User: The target is the nickel-binding C-terminal domain of a bacterial NikR-type transcription factor.

Target sequence: MEERAVGVIAIIIRDRSETANLVNETLAPFADMIIGRMGLPYHERNLNLITLMVDATTDRIGALTGKIGMIEGVTVKSTLAKL

Starting antibody Fv, with each chain numbered sequentially: VH: EVQLVESGGGLVQPGGSLRLSCAASGFTLSEYLMNWVRQAPGKGLEWVGEIIPSEEKDTTHYAESVKGRFTISRDDSKNSLYLQMNSLKTEDTAVYYCARARLGRSDYYKYFLGLDPWGQGTTVTVSS VL: DIVMTQTPLSLSVTPGQPASISCKSSQSELNENASRYLNWVLQKPGQSPQRLIYEASKRFSGVPDRFSGSGSGTDFTLKISRVEAEDVGVYYCMQFGLFLTFGQGTKLEIK

In silico complex, binder last:
């Protein structure tokens, strides 16, 4: 009954190393749904960029993006395909 | 029909322990973020903690007021959620609810669909 | 620590009159996602809480259109255009994030 999705989540972290640490801590509980990850500390513009490839139920992806997106200084966007 | 039923409440002395159970039916508990919420007599709702299920190891988070004393766990074979409460204080007197968090999506982003379902609650009284 | 502050904590309203409840988050006003994770719930006497509003302004199925929500950032409002006897209970704002946070509740009574 629960809808599943596969897709990409983009995370942009502004200008604080403690924010990047909190994002990584918040991602850890969801590691089993992350099928790929790329990170880039982009010092020139004081950003940390993370791209996640995910496969999970809509509720689990929503929990991840909701927790991350409510962290100050973090922008989260996703593109998901319904399975 | 999705349903949550709490049990295990009762009267206990300060410093005692109690274990609450929450049986889920109509859905698979391990697919959702689950929460415990309590309500002291005449008071508002207070978040107690959450469990984030994982294939490897569940992650739990707790309100500061219960951290170190309360432990959330689950048993997939019984489709049940538990709250182990140790070193109980009179301030822990409350009705305890378990509740399932729902997250939805629009075409563009995710949003919170609240807690659904809630159980009917189980009462814990901590008194000498 | 995020605190959700509701005002007023208590309301007594004549039937047919409007009611308004405010919820303010201690989070930064710059959080553009806050309204996506802001809910209102009602706890009627003797019952478990029930859902009213999601995304700060959208009604759940079965919720009368006299209920409306608004706000963004850190300031949110629930309005009831014409209070009815069945509306009595305690109203909570609730926000999802790193942790789940409730306002203190606003008790609505009919006089």

Reply: All structures and binding effects described here come from computer predictions, not laboratory measurements.

User: The first trial is VH E31K, in CDR-H1, where the glutamate only grazes target E2, T57 and R60. Does binding get worse or better?

Reply: Far worse, the prediction says. The variant has no reliable bound arrangement, so its contacts can't be read. A positive charge near target R60 may be unfavorable. The starting design remains the incumbent.

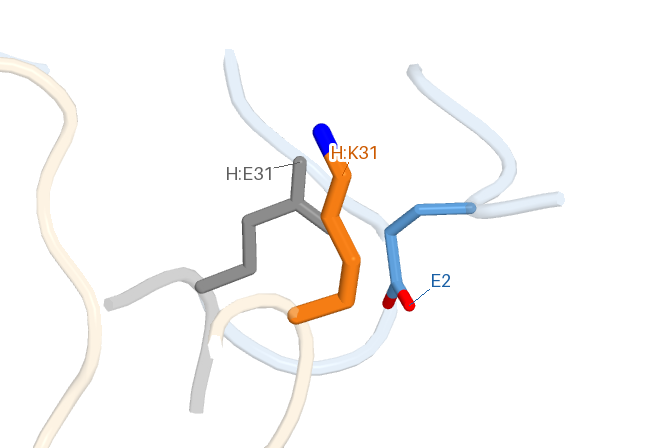
VH E31K beside target E2, with the old side chain gray, the new one orange and the target blue. Here and below, any dashes link polar atoms that lie close in one sampled model; the text goes by what most predictions agree on, which may be fewer bonds.

User: VH R105, in CDR-H3, lightly brushes target T58, L80 and K82. Is binding enhanced by VH R105Y?

Reply: Yes, it is predicted to be enhanced. The tyrosine rests against target L80 and K82. Elsewhere, VL S28 gains a backbone hydrogen bond to target E72, and VL N31 meets target M70. A flat ring probably covers the leucine and the lysine's hydrocarbon stem better than a flexible arginine does. This variant becomes the incumbent.

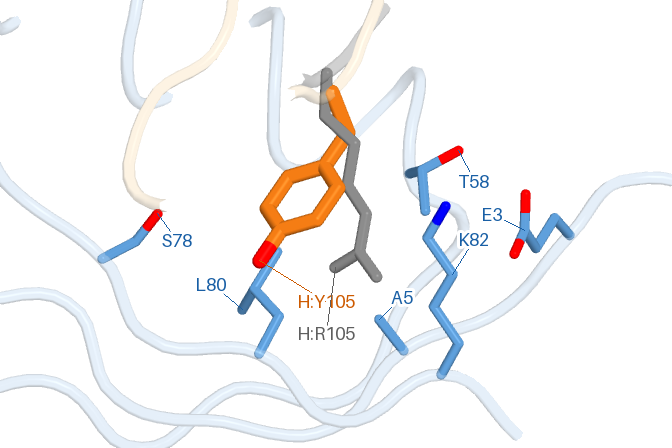
VH R105Y among target T58, S78, L80 and K82.

User: In the incumbent, VH E31 lies against target E2. Does VH E31G push affinity up or down?

Reply: Neither direction, as modelled, so the glutamate stays. The glycine backbone hydrogen-bonds to target T57, VH T28 gains a backbone bond to target E2, and VH E55 leans on target D32. Since the glutamate seems dispensable, the earlier penalty probably comes from introducing lysine.

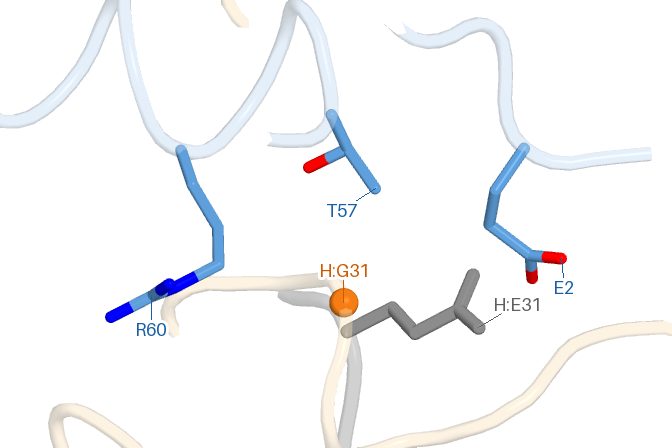
VH E31G with target E2, T57 and R60.

User: VH R102, in CDR-H3, packs against target D59 and forms a salt bridge with it. Is binding worse or better with VH R102N?

Reply: Worse, by the prediction, and the arginine is kept. Asparagine hardly reaches target D59, and losing both the packing and the charge pair likely explains the drop. New contacts from VH E55 to target D32 and from VL G97 to target K67 don't make up for it.

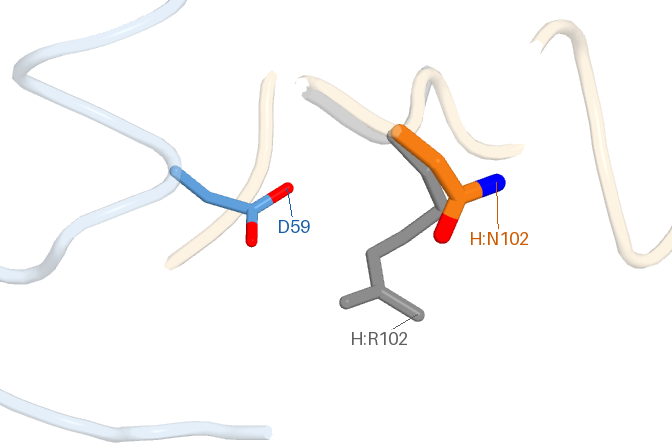
VH R102N next to target D59.

User: Next along the loop, VH L103 makes a backbone hydrogen bond to target D59 and sits on target G62 and A63. Does VH L103F enhance binding?

Reply: Yes, computed binding improves, making this the incumbent. Phenylalanine keeps those contacts and also packs against target D59, although the two VL contacts gained with VH R105Y disappear. Glycine and alanine leave a shallow patch on the target helix, which a broad ring plausibly covers more fully.

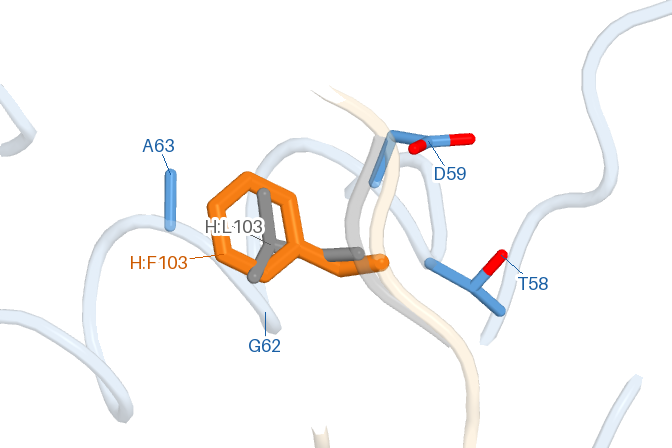
VH L103F with target T58, D59, G62 and A63.

User: VH K110, also in CDR-H3, contacts target I61 and G62. Does VH K110F move affinity up or down?

Reply: Up, in the prediction, and the mutation joins the incumbent. The ring touches target T58, I61, G62 and T65 on the helix, plus S78 and L80 on a strand. VH Y105 and Y109 gain packing against target S78 and K77 respectively, while VL S28 loses its packing against target E72. The largely nonpolar groove between helix and strand probably suits a ring better than a charge that is costly to bury.

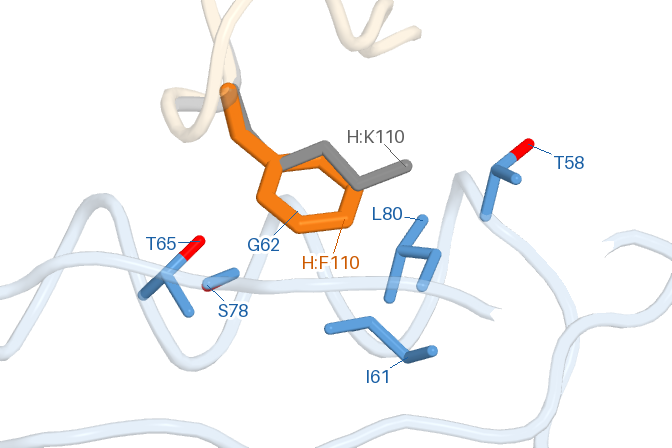
VH K110F among target T58, I61, G62, T65, S78 and L80.

User: VL E29, in CDR-L1, sits near target E72, another negative charge. Does VL E29R make binding worse or better?

Reply: Neither is expected, and the incumbent stands. The mutation removes the like-charge pairing, but arginine finds no lasting partner on the target. Water may already screen the repulsion at this target loop.

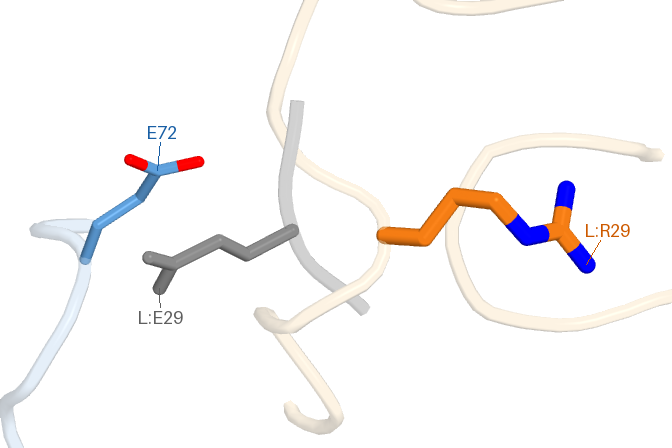
VL E29R near target E72.

User: VL L98, in CDR-L3, nestles against target L22, T26, K67 and I71, with a backbone hydrogen bond to that K67. Is binding enhanced by VL L98I?

Reply: No, predicted binding is essentially unaltered, so leucine stays. Isoleucine keeps the hydrogen bond but packs only against target L22 and I71. Retaining the backbone bond and the most hydrophobic contacts may be enough.

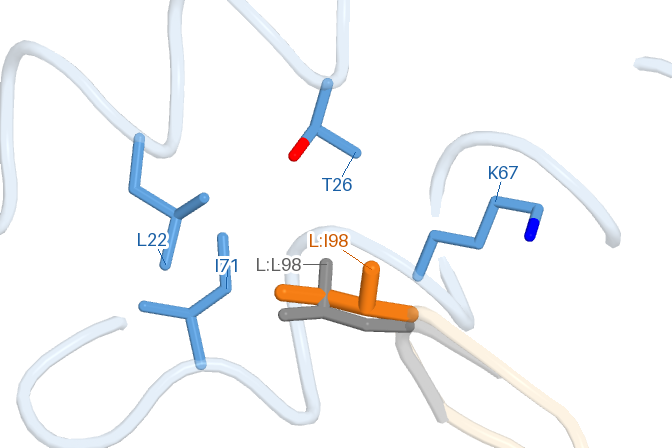
VL L98I with target L22, T26, K67 and I71.

User: VH T28, in CDR-H1, has only a glancing contact with target E2. Does VH T28N raise or lower affinity?

Reply: Neither, according to the model, and the incumbent is unchanged. Asparagine is just as marginal against target E2, while VL N31 regains contact with target M70. Swapping small polar residues at the rim probably matters little.

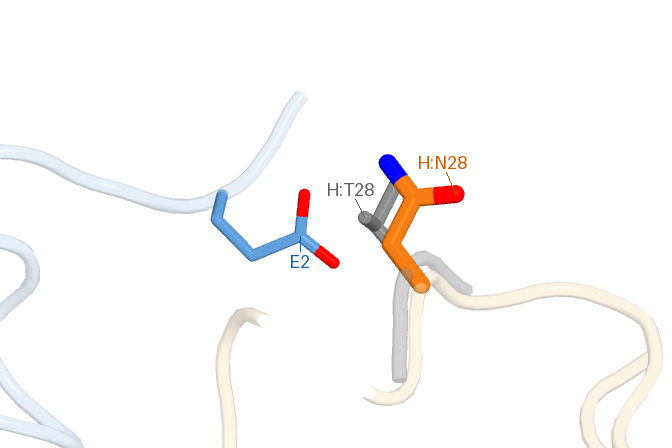
VH T28N beside target E2.

User: VL F96, in CDR-L3, lies over target G66 and K67. Is binding worse or better with VL F96Y?

Reply: Most likely neither, going by the prediction. Tyrosine keeps both contacts, touches target A63 and hydrogen-bonds to its backbone. The new bond may only repay the cost of taking the hydroxyl out of water. Phenylalanine stays.

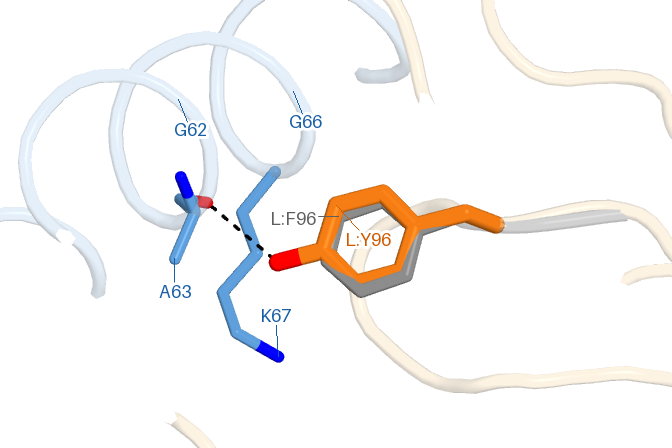
VL F96Y with target G62, A63, G66 and K67.

User: VH R102 still has its packing and salt bridge with target D59. Does VH R102I enhance binding?

Reply: No, modelled binding is about the same, and arginine remains. Isoleucine packs against target D59 without a salt bridge. VH T28 gains a hydrogen bond to target E2, and VL S28 and N31 gain packing against target E72 and M70 respectively. Set beside asparagine, this suggests that packing matters more than charge here, though those gains and the changed incumbent blur the comparison.

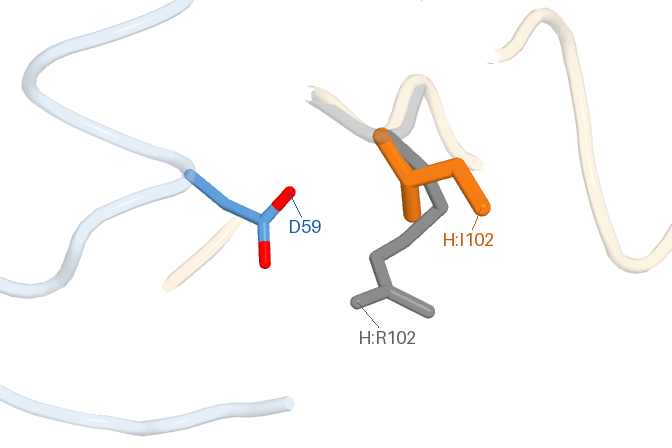
VH R102I next to target D59.

User: VL N33, in CDR-L1, touches target G69 and hydrogen-bonds to its backbone. Does VL N33V push affinity up or down?

Reply: Neither way, as computed, so it isn't adopted. Valine gives up the bond and rests on target G69 and M70. Elsewhere, VH Y105 shifts its hydrogen bond from target S78 to L80, VL S28 and E29 gain hydrogen bonds, and VH L33 and Y105 lose some packing. The gains and losses may cancel.

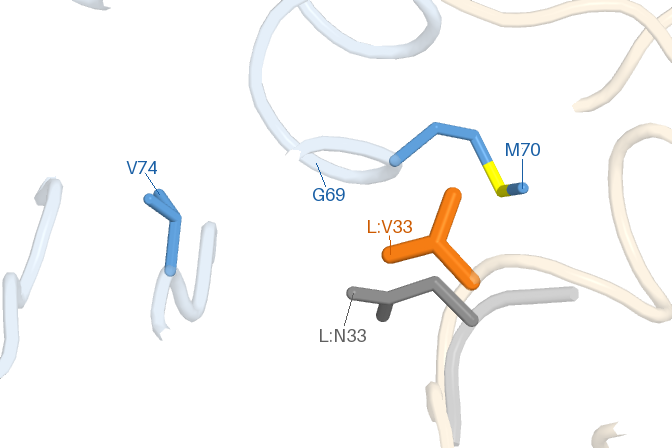
VL N33V with target G69, M70 and V74.

User: VH E55, in CDR-H2, presses against the like-charged target D32 and bonds to it through the backbone. Does binding get worse or better with VH E55R?

Reply: Neither, the model suggests, and the incumbent holds. Arginine keeps the backbone bond, removes the like charge and adds a hydrogen bond to the backbone of target D32, but forms no salt bridge. The contacts don't explain why this brings no benefit.

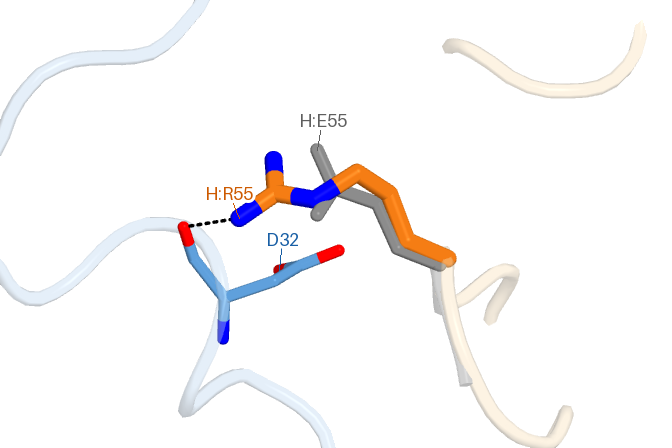
VH E55R beside target D32.

User: VH F27, in CDR-H1, just skims target E2. Is binding enhanced by VH F27G?

Reply: No, it is predicted to stay much the same. Glycine makes no stable target contact, while VH E31 settles against target R60. The ring apparently contributes little to the interface, and the incumbent is retained.

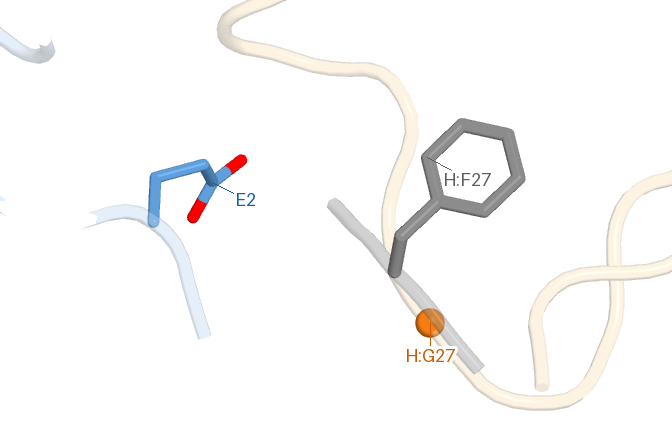
VH F27G near target E2.

User: VH P53, in CDR-H2, hydrogen-bonds through its backbone to target R60. Does VH P53F send affinity up or down?

Reply: Expected affinity stays about level, so proline remains. The bond persists and VH Y108 gains contact with target K77, but the new ring finds no packing on the target. This position seems to work through its main chain.

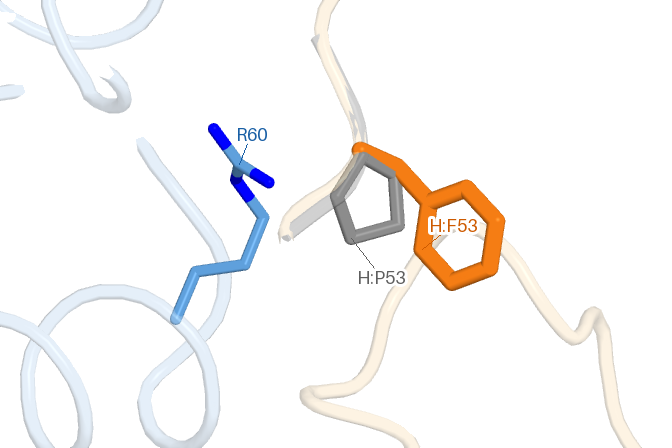
VH P53F with target R60.

User: VH Y108, in CDR-H3, shares a backbone-to-backbone hydrogen bond with target S78. Is binding worse or better with VH Y108T?

Reply: Neither, in the model, and tyrosine is kept. Threonine preserves the bond, VH Y105 gains one to the backbone of target L80, and VH Y109 leaves target K77. Main-chain pairing with a strand needs no ring, which probably explains the tolerance.

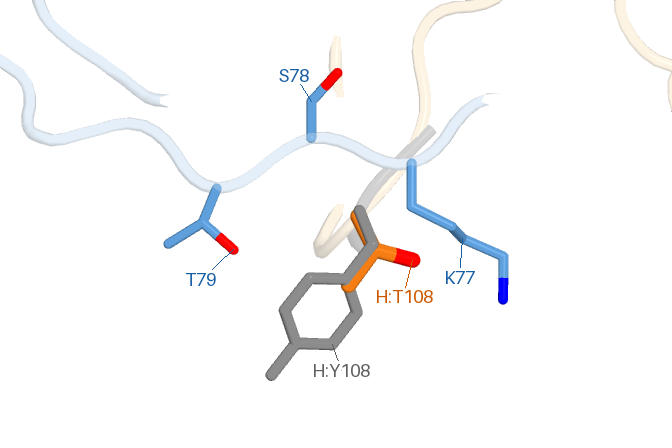
VH Y108T alongside target K77, S78 and T79.

User: VL L98 still contacts target L22, T26, K67 and I71, with its backbone bond to that K67. Does VL L98V enhance binding?

Reply: No, computed binding is essentially unchanged, and leucine stays. The shorter valine retains only the backbone bond and packing against target I71. Leucine, isoleucine and valine all share these contacts, so they may be the ones that count.

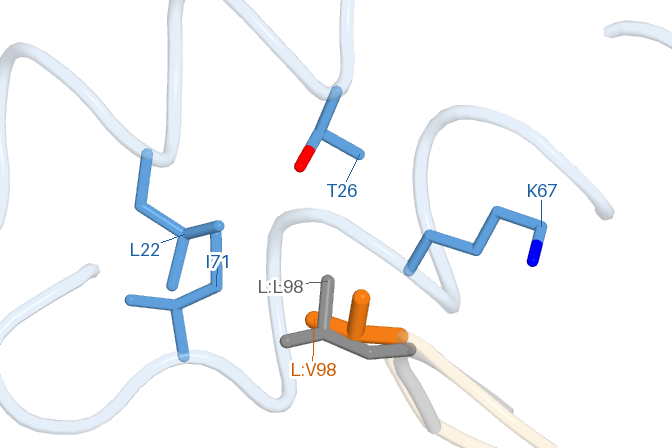
VL L98V with target L22, T26, K67 and I71.

User: Which design ranks best overall?

Reply: The incumbent carrying VH L103F, R105Y and K110F, which is predicted to bind far better than the start, with a confidently modelled interface.

Its sequence: VH: EVQLVESGGGLVQPGGSLRLSCAASGFTLSEYLMNWVRQAPGKGLEWVGEIIPSEEKDTTHYAESVKGRFTISRDDSKNSLYLQMNSLKTEDTAVYYCARARFGYSDYYFYFLGLDPWGQGTTVTVSS VL: DIVMTQTPLSLSVTPGQPASISCKSSQSELNENASRYLNWVLQKPGQSPQRLIYEASKRFSGVPDRFSGSGSGTDFTLKISRVEAEDVGVYYCMQFGLFLTFGQGTKLEIK

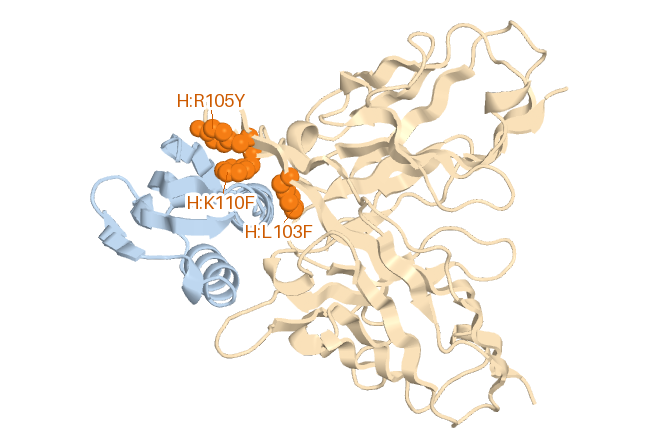
The whole final complex, with the target pale blue, the binder pale orange and the side chains that differ from the start as orange spheres.

User: What does this target want from a binder?

Reply: The predictions favor aromatic side chains in CDR-H3: VH F103 over target D59, G62 and A63, VH Y105 against target S78 and L80, and VH F110 between helix and strand. At VH 102, they favor a side chain that packs against target D59, as arginine and isoleucine do.

On VL, either phenylalanine or tyrosine serves at 96, over target G66 and K67, and a branched hydrophobic residue serves at 98, by target I71. VH 53, 55 and 108 bond through their backbones and tolerate the replacements tried. The salt bridge from VH E50 to target K67 and the packing of VL Y37 and Q95 against target M70 appear in both the starting and final designs, but their importance is untested.

The predictions argue against lysine at VH 31 and asparagine at VH 102, and show no reward for reversing the binder's charges near target D32 or E72.